Client: Which surface of the target does this nanobody cover?

Consultant: A patch of strands and adjoining loops on an AMP-activated protein kinase glycogen-binding domain-containing protein from Verrucomicrobiota. Nothing here comes from an assay: structures and binding effects alike are model predictions.

Client: Here is the target: MKWNRLRRKNMKTKGEKVYTSFELKAPSAEEVMVCGDFTEWESKARRLRRLKSGLWKATLKLPRGDHQYRFKVDGMWLNDPSCSGQIDNGLGGLNSIVTVE

And the starting nanobody: QVQLQESGGGLVQAGGSLRLSCAKSGRDFIPYAMGWFRQAPGKEREFVAAINLLDLTTNYADSVKGRFTILRDKGMNTAYLQMNSLEPEDTAVYYCAATLGDEKFEEKVDFWGQGTQVTVSS

The two are predicted to dock like this:
């Protein structure tokens, strides 16, 4: 596998990782998780924090590129409704795609 | 993917009531919203009602407000349309619909049911 390493890029922020927010309006939910390639799926799933408005939020630093993920709301899977990108997950469902630029 | 199955259609007299059900099949996956459209003979398919499965907000076509109520079960697998004070003009094939995204429900539907006939006689 050939490594494409970005050396001495003119990017001044966080090197190869960028802060990325995950949000879901789910005021009736008791628990919202984000599960993705960046969490090793369920293994290190990230719990979102519920704001008073019923919005659930987490911010993660992710490498640049495309990442696949889903929300898990009270034990049930949901694609990110604010995200238009989707791909077949090979398990009979879809994953959402976020592009970190 | 998500498959939708309607039930509860039939023949009813004007002023009567019917309750439609739409069951989602599949695994532990839920859509963002579910709802109903209808199509009468010779007319375009029109939006009837939608419910957001996460926050329970609802939206209704003006022609059915106050007469129809959309609900969902706690497990988020079934949407219901309670239709009261039915009129002959409500006669149509009713289609269950579901969306994955937060676009306006009446503008983008990701999954359709096969439809169920509702006939309101005078």
């Amino acid at each position: 596998m050939k490594w494409n390493r970005l050396r001495r890029k003119n990017m001044k922020t966080k090197g190869e990782k960028v802060y990325t927010s995950f949000e879901l309006k789910a005021p009736s939910a008791e628990e919202v998780m984000v599960c993705g390639d960046f969490t090793e799926w369920e293994s290190k799933a990230r719990r979102l924090r519920r704001l008073k408005s019923g919005l659930w939020k987490a911010t993660l630093k992710l490498p640049r590129g495309d990442h696949q993920y889903r929300f898990k709301v009270d034990g049930m899977w949901l694609n990110d409704p604010s995200c238009s990108g989707q791909i077949d997950n090979g398990l009979g469902g879809l994953n959402s795609i976020v592009t970190v630029e | 993917q998500v498959q939708l199955q309607e039930s509860g259609g039939g023949l009813v007299q004007a002023g009567g009531s019917l309750r439609l059900s739409c069951a989602k099949s599949g695994r532990d996956f839920i859509p963002y919203a579910m709802g109903w459209f209808r199509q009468a003979p010779g007319k375009e398919r029109e939006f009837v009602a939608a419910i957001n499965l996460l926050d329970l907000t609802t939206n209704y076509a003006d022609s059915v407000k106050g007469r129809f109520t959309i609900l969902r079960d706690k497990g988020m697998n079934t949407a219901y349309l309670q239709m009261n004070s039915l009129e002959p003009e409500d006669t149509a094939v009713y289609y269950c619909a579901a969306t994955l995204g937060d676009e306006k429900f009446e503008e983008k539907v990701d999954f359709w049911g096969q439809g169920t006939q509702v006939t309101v006689s005078s």

How do they meet?

Consultant: Numbering each chain sequentially, with no antibody scheme, CDR1 lies along target Met76 to Asn79. CDR2 covers target Leu24, Ala26 and Pro27, while CDR1 and CDR3 share target Pro81. Each variant is built on, and compared with, the best design so far, the template.

Client: What does F29M+D102P do?

Consultant: It is predicted to be severely damaging. Binder Phe29 originally rests against target Trp77, Leu78 and Asn79, and binder Asp102 forms a backbone hydrogen bond with target Pro81. The variant cannot be placed reliably. Proline might disrupt that bond, but the two mutations' effects cannot be separated.

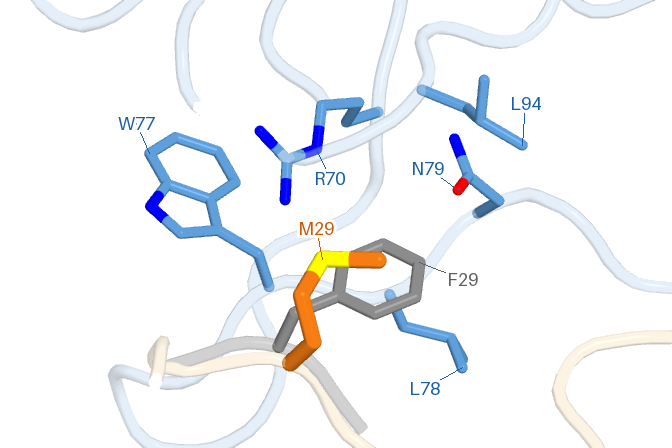
F29M is shown with the old side chain gray, the new one orange, and target residues including Trp77, Leu78 and Asn79 blue. The close-ups each come from a single predicted structure, whose polar contacts are dashed; only those that persist from model to model count as bonds in the text.

Client: And F29S?

Consultant: It is expected to enhance affinity, and enters the template. Serine keeps the contact with target Trp77 and hydrogen-bonds to target Arg70, which also gains a salt bridge to binder Asp28. A small polar residue probably suits this charged neighbor better than a bulky ring.

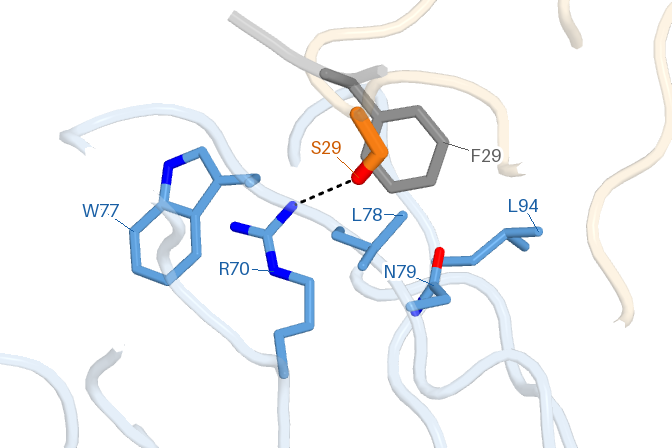
F29S is shown with target Arg70, Trp77 and Asn79.

Client: What about D55N, in CDR2?

Consultant: The modelled interface deteriorates, so aspartate stays. Both residues lean on target Pro27, leaving the loss unexplained by contacts, though the negative charge may matter.

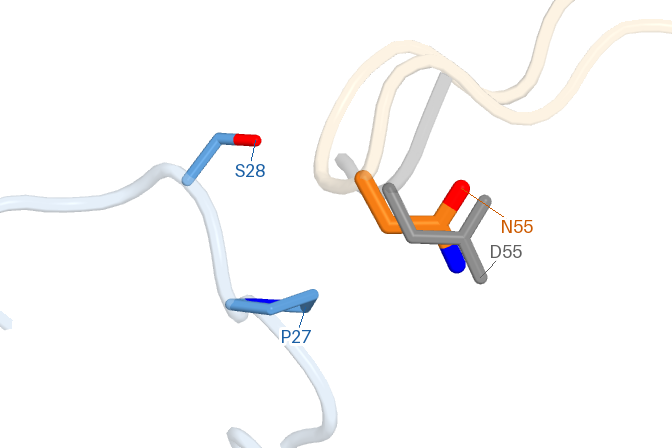
D55N appears beside target Pro27 and Ser28.

Client: How does G101N fare in CDR3?

Consultant: It is predicted to be tolerated, without benefit, so the template stands. Glycine only grazes target Pro81, whereas asparagine hydrogen-bonds to the backbone of target Pro81 and Cys83. Those bonds may merely repay the cost of shedding water.

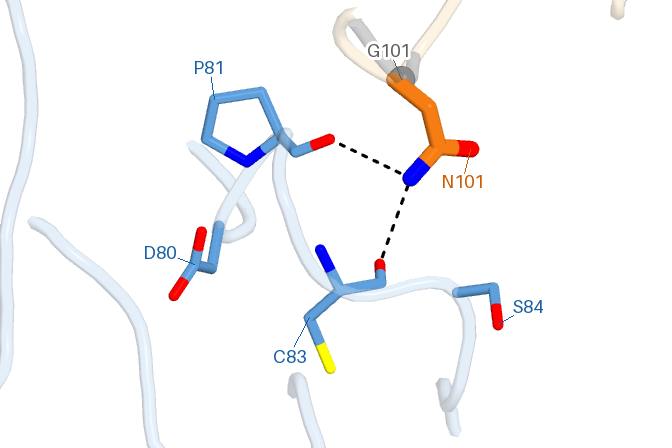
G101N is drawn with target Asp80, Pro81, Cys83 and Ser84.

Client: And T57S?

Consultant: Predicted affinity is essentially unchanged, and threonine stays. Neither side chain at this CDR2 position keeps hold of the target.

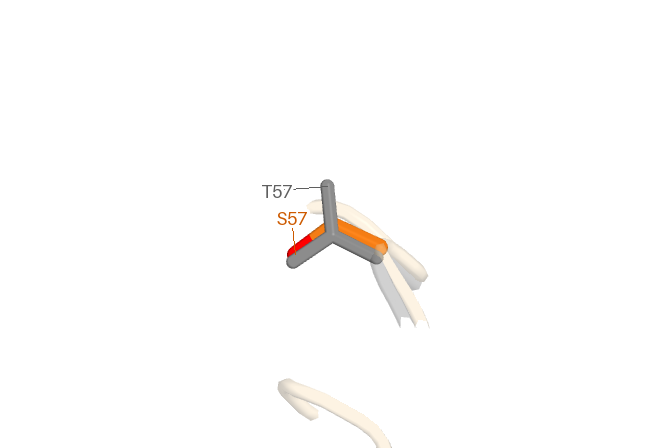
T57S is shown with no target residue close enough to draw.

Client: What happens with A33S+G101N?

Consultant: The modelled interface improves, and both mutations join the template. Binder Asn101 again bonds to the backbone of target Pro81 and Cys83, and binder Ser29 gains a hydrogen bond to target Asn79. Binder position 33 makes no lasting contact either way. Since G101N alone is neutral, A33S may help indirectly by shaping CDR1, perhaps in concert with it.

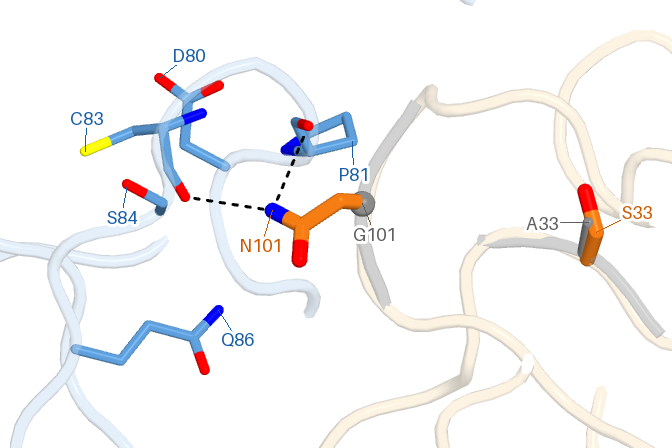
A33S+G101N is shown with target Pro81, Cys83 and Gln86.

Client: What of D102E?

Consultant: It is predicted to be harmless but no better, and is not kept. Glutamate preserves the backbone bond and packing with target Pro81 and reaches target Ser82, while binder Arg27 settles against target Gly93. A backbone bond plausibly cares little about side-chain length.

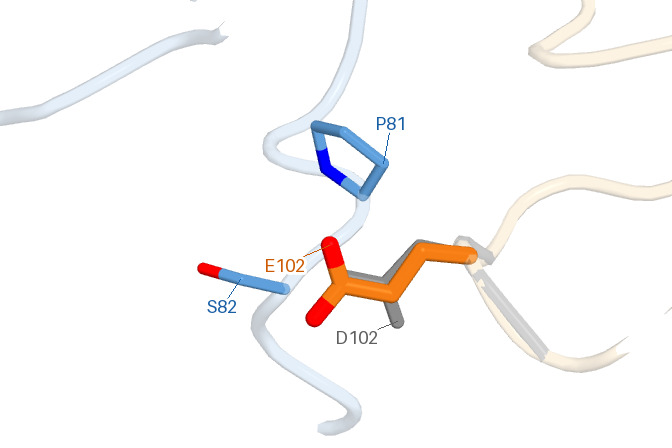
D102E appears with target Pro81 and Ser82.

Client: How about G26L+I30N, both in CDR1?

Consultant: That pair is expected to reduce affinity sharply, and is dropped. Binder Leu26 presses on target Gly92, which glycine only skims. Binder Asn30 keeps the backbone bond to target Trp77 but loses isoleucine's packing against target Met76 and Leu78, and binder residues 27 to 29 each lose a contact despite new hydrogen bonds nearby. Uncovering that hydrophobic patch is a likely cause, though neither mutation is isolated.

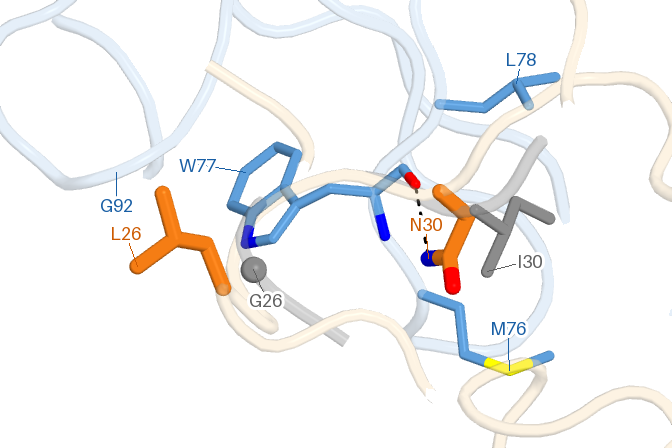
G26L+I30N is drawn with target Met76, Trp77, Leu78 and Gly92.

Client: And S29I?

Consultant: It is predicted to be harmful, so serine remains. Isoleucine lies against target Trp77, Leu78 and Asn79, as phenylalanine does, but cannot make serine's hydrogen bonds to target Arg70 and Asn79. Binder Asn101 also loses its bond to target Pro81. Polar bonding seems worth more here than extra packing.

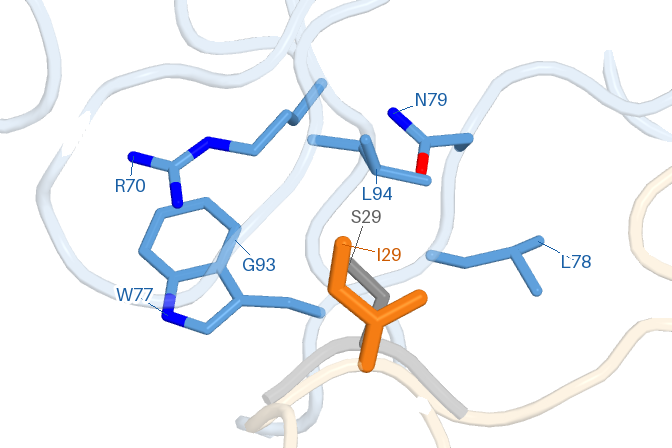
S29I is shown among target Arg70, Trp77, Leu78 and Asn79.

Client: What comes of D28E+L54E?

Consultant: The modelled interface deteriorates badly, with no dependable placement, and the template holds. There, binder Asp28 pairs with target Arg70 and bonds backbone to backbone with target Gly92, while binder Leu54 nestles against target Leu24, Ala26 and Leu78. A charge in that nonpolar site could be costly, as could lengthening the salt-bridge partner.

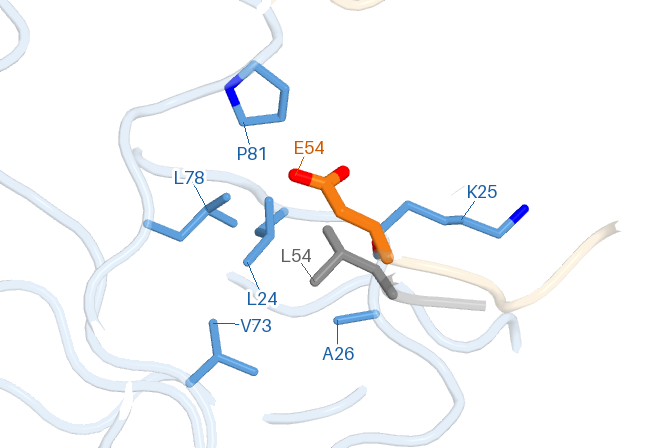
L54E is laid onto the earlier design's pose, near target Leu24, Ala26 and Leu78.

Client: What about S29F+D102S?

Consultant: It is expected to reduce affinity, and is set aside. Binder Ser102 retains the backbone bond to target Pro81. Binder Phe29 forfeits serine's hydrogen bonds, and binder Asp28 loses its salt bridge, switching its backbone bond from target Gly92 to Trp77. This roughly reverses F29S, making phenylalanine the likelier cause.

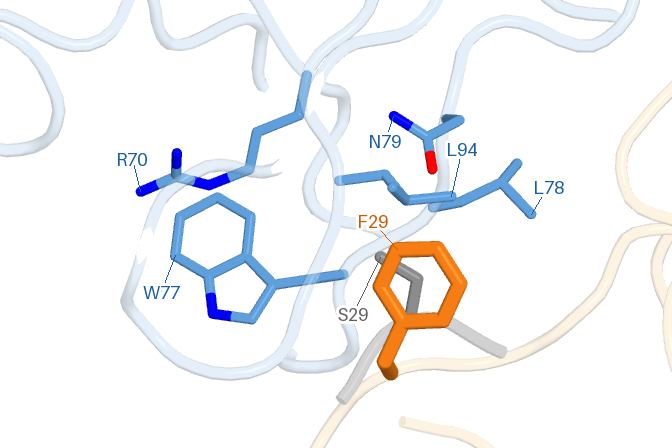
S29F appears with target Arg70, Trp77 and Asn79.

Client: And T57S on the current template?

Consultant: Again it is predicted to be harmless, with no gain, and is not adopted. The position still has no stable target contact.

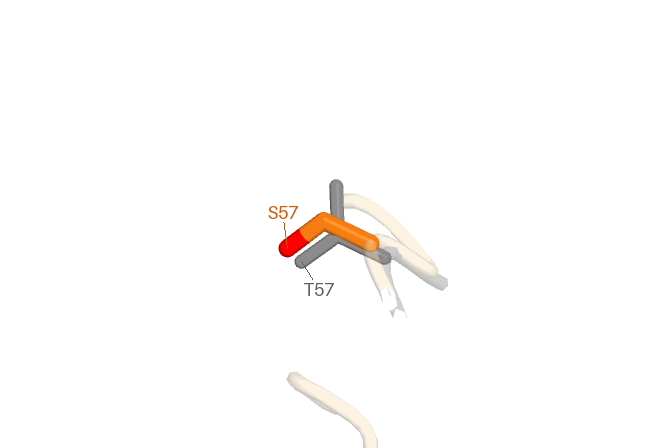
T57S is drawn without target residues, none being near enough.

Client: How does G26Q do?

Consultant: The modelled interface is about as good as before, and glycine stays. Either residue only brushes target Gly92. Binder Arg27, Asp28 and Ser29 lose their respective links to target Leu94, Gly92 and Asn79, suggesting these are dispensable.

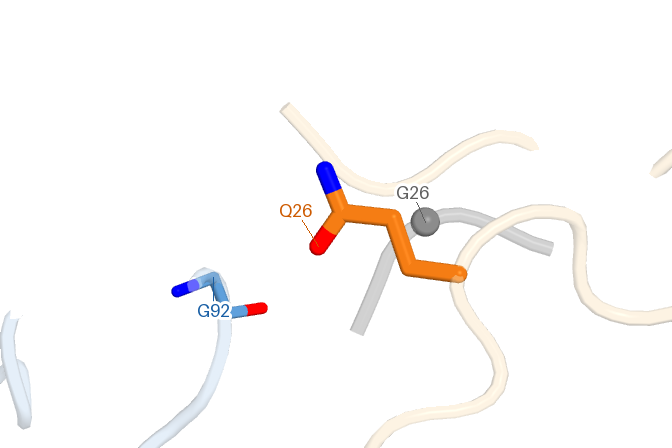
G26Q is shown beside target Gly92.

Client: And L56S, in CDR2?

Consultant: This one is predicted to be damaging, so leucine is retained. Its glancing contact with target Ser28 disappears, as does binder Asp28's backbone bond to target Gly92. G26Q loses that bond without penalty, so the contacts explain little.

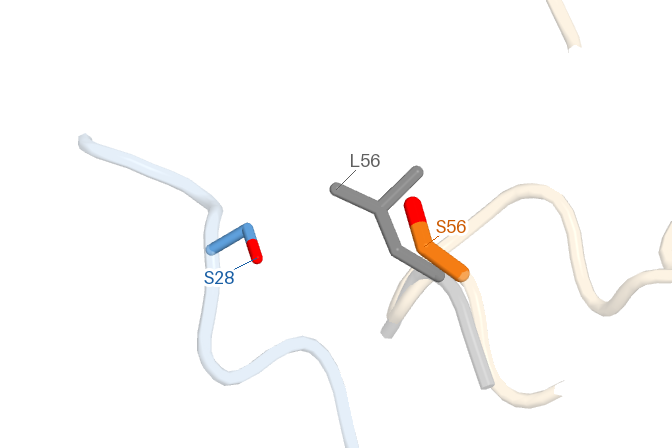
L56S appears near target Ser28.

Client: What does R27Y+L54I do?

Consultant: The pair is predicted to be tolerated, without displacing the template. Binder Tyr27 keeps arginine's contact with target Leu94 and swaps a hydrogen bond to target Gly93 for packing. Binder Ile54 loses target Leu24 but still covers target Ala26 and Leu78, which may be enough.

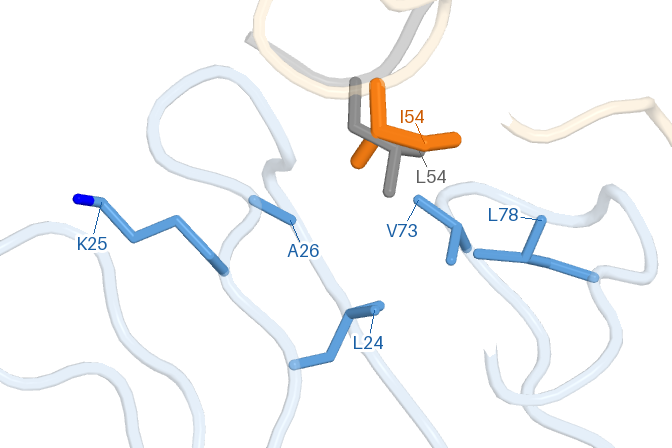
L54I is drawn with target Leu24, Ala26 and Leu78.

Client: What about E103G, in CDR3?

Consultant: It is predicted to be advantageous, and is carried forward. Neither residue engages the target consistently, though binder Arg27 gains packing against target Gly93. The effect appears indirect, perhaps from removing a charge or freeing the loop.

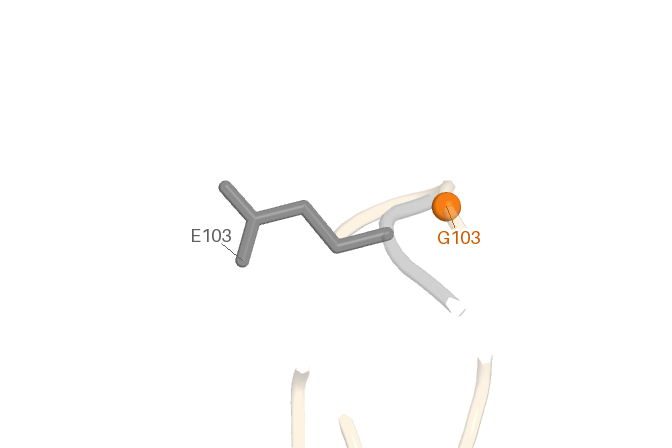
E103G is shown with no target residue within drawing range.

Client: And L56Q?

Consultant: Glutamine is expected to reduce affinity, so the template keeps leucine. Both hardly reach target Ser28, so contacts give no reason. With serine also unfavorable, leucine's hydrophobic bulk may support CDR2's shape.

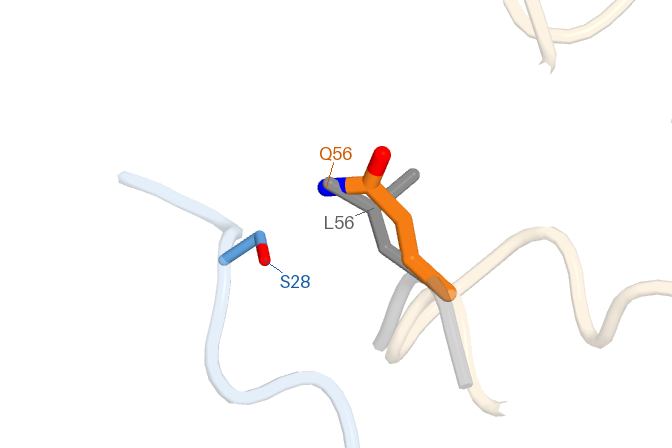
L56Q is shown near target Ser28.

Client: Which design is best overall?

Consultant: The one carrying F29S+A33S+G101N+E103G. Its modelled interface is greatly improved over the start, and is predicted with moderate confidence.

Its sequence is: QVQLQESGGGLVQAGGSLRLSCAKSGRDSIPYSMGWFRQAPGKEREFVAAINLLDLTTNYADSVKGRFTILRDKGMNTAYLQMNSLEPEDTAVYYCAATLNDGKFEEKVDFWGQGTQVTVSS

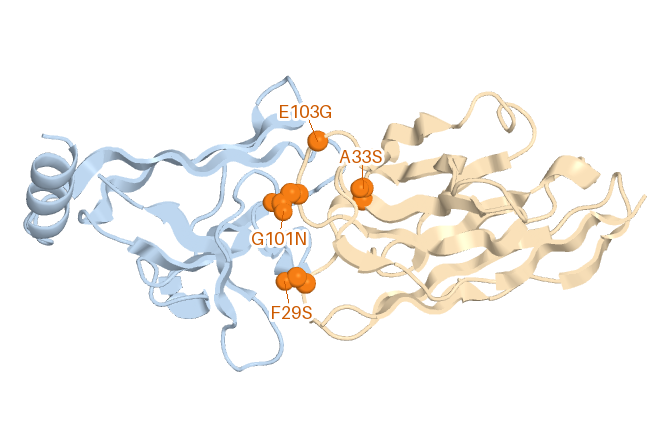
The whole final complex has the target pale blue, the binder pale orange, and side chains that differ from the start as orange spheres.

Client: So what does this target want from a binder?

Consultant: The predictions favor a CDR1 with aspartate at 28 and a small hydrogen-bonding serine at 29, both engaging target Arg70, then hydrophobic Ile30 over target Met76 and Leu78. In CDR2 they favor leucine or isoleucine at 54, aspartate at 55 and leucine at 56. Binder Tyr32, Asn101 and the backbone of position 102 hold target Pro81, with binder Ser33 and Gly103 apparently helping indirectly.

They disfavor bulky hydrophobes at binder position 29, asparagine at 55 and polar residues at 56. Asparagine at 30, glutamate at 54 and proline at 102 also look risky, although each appears only alongside another mutation.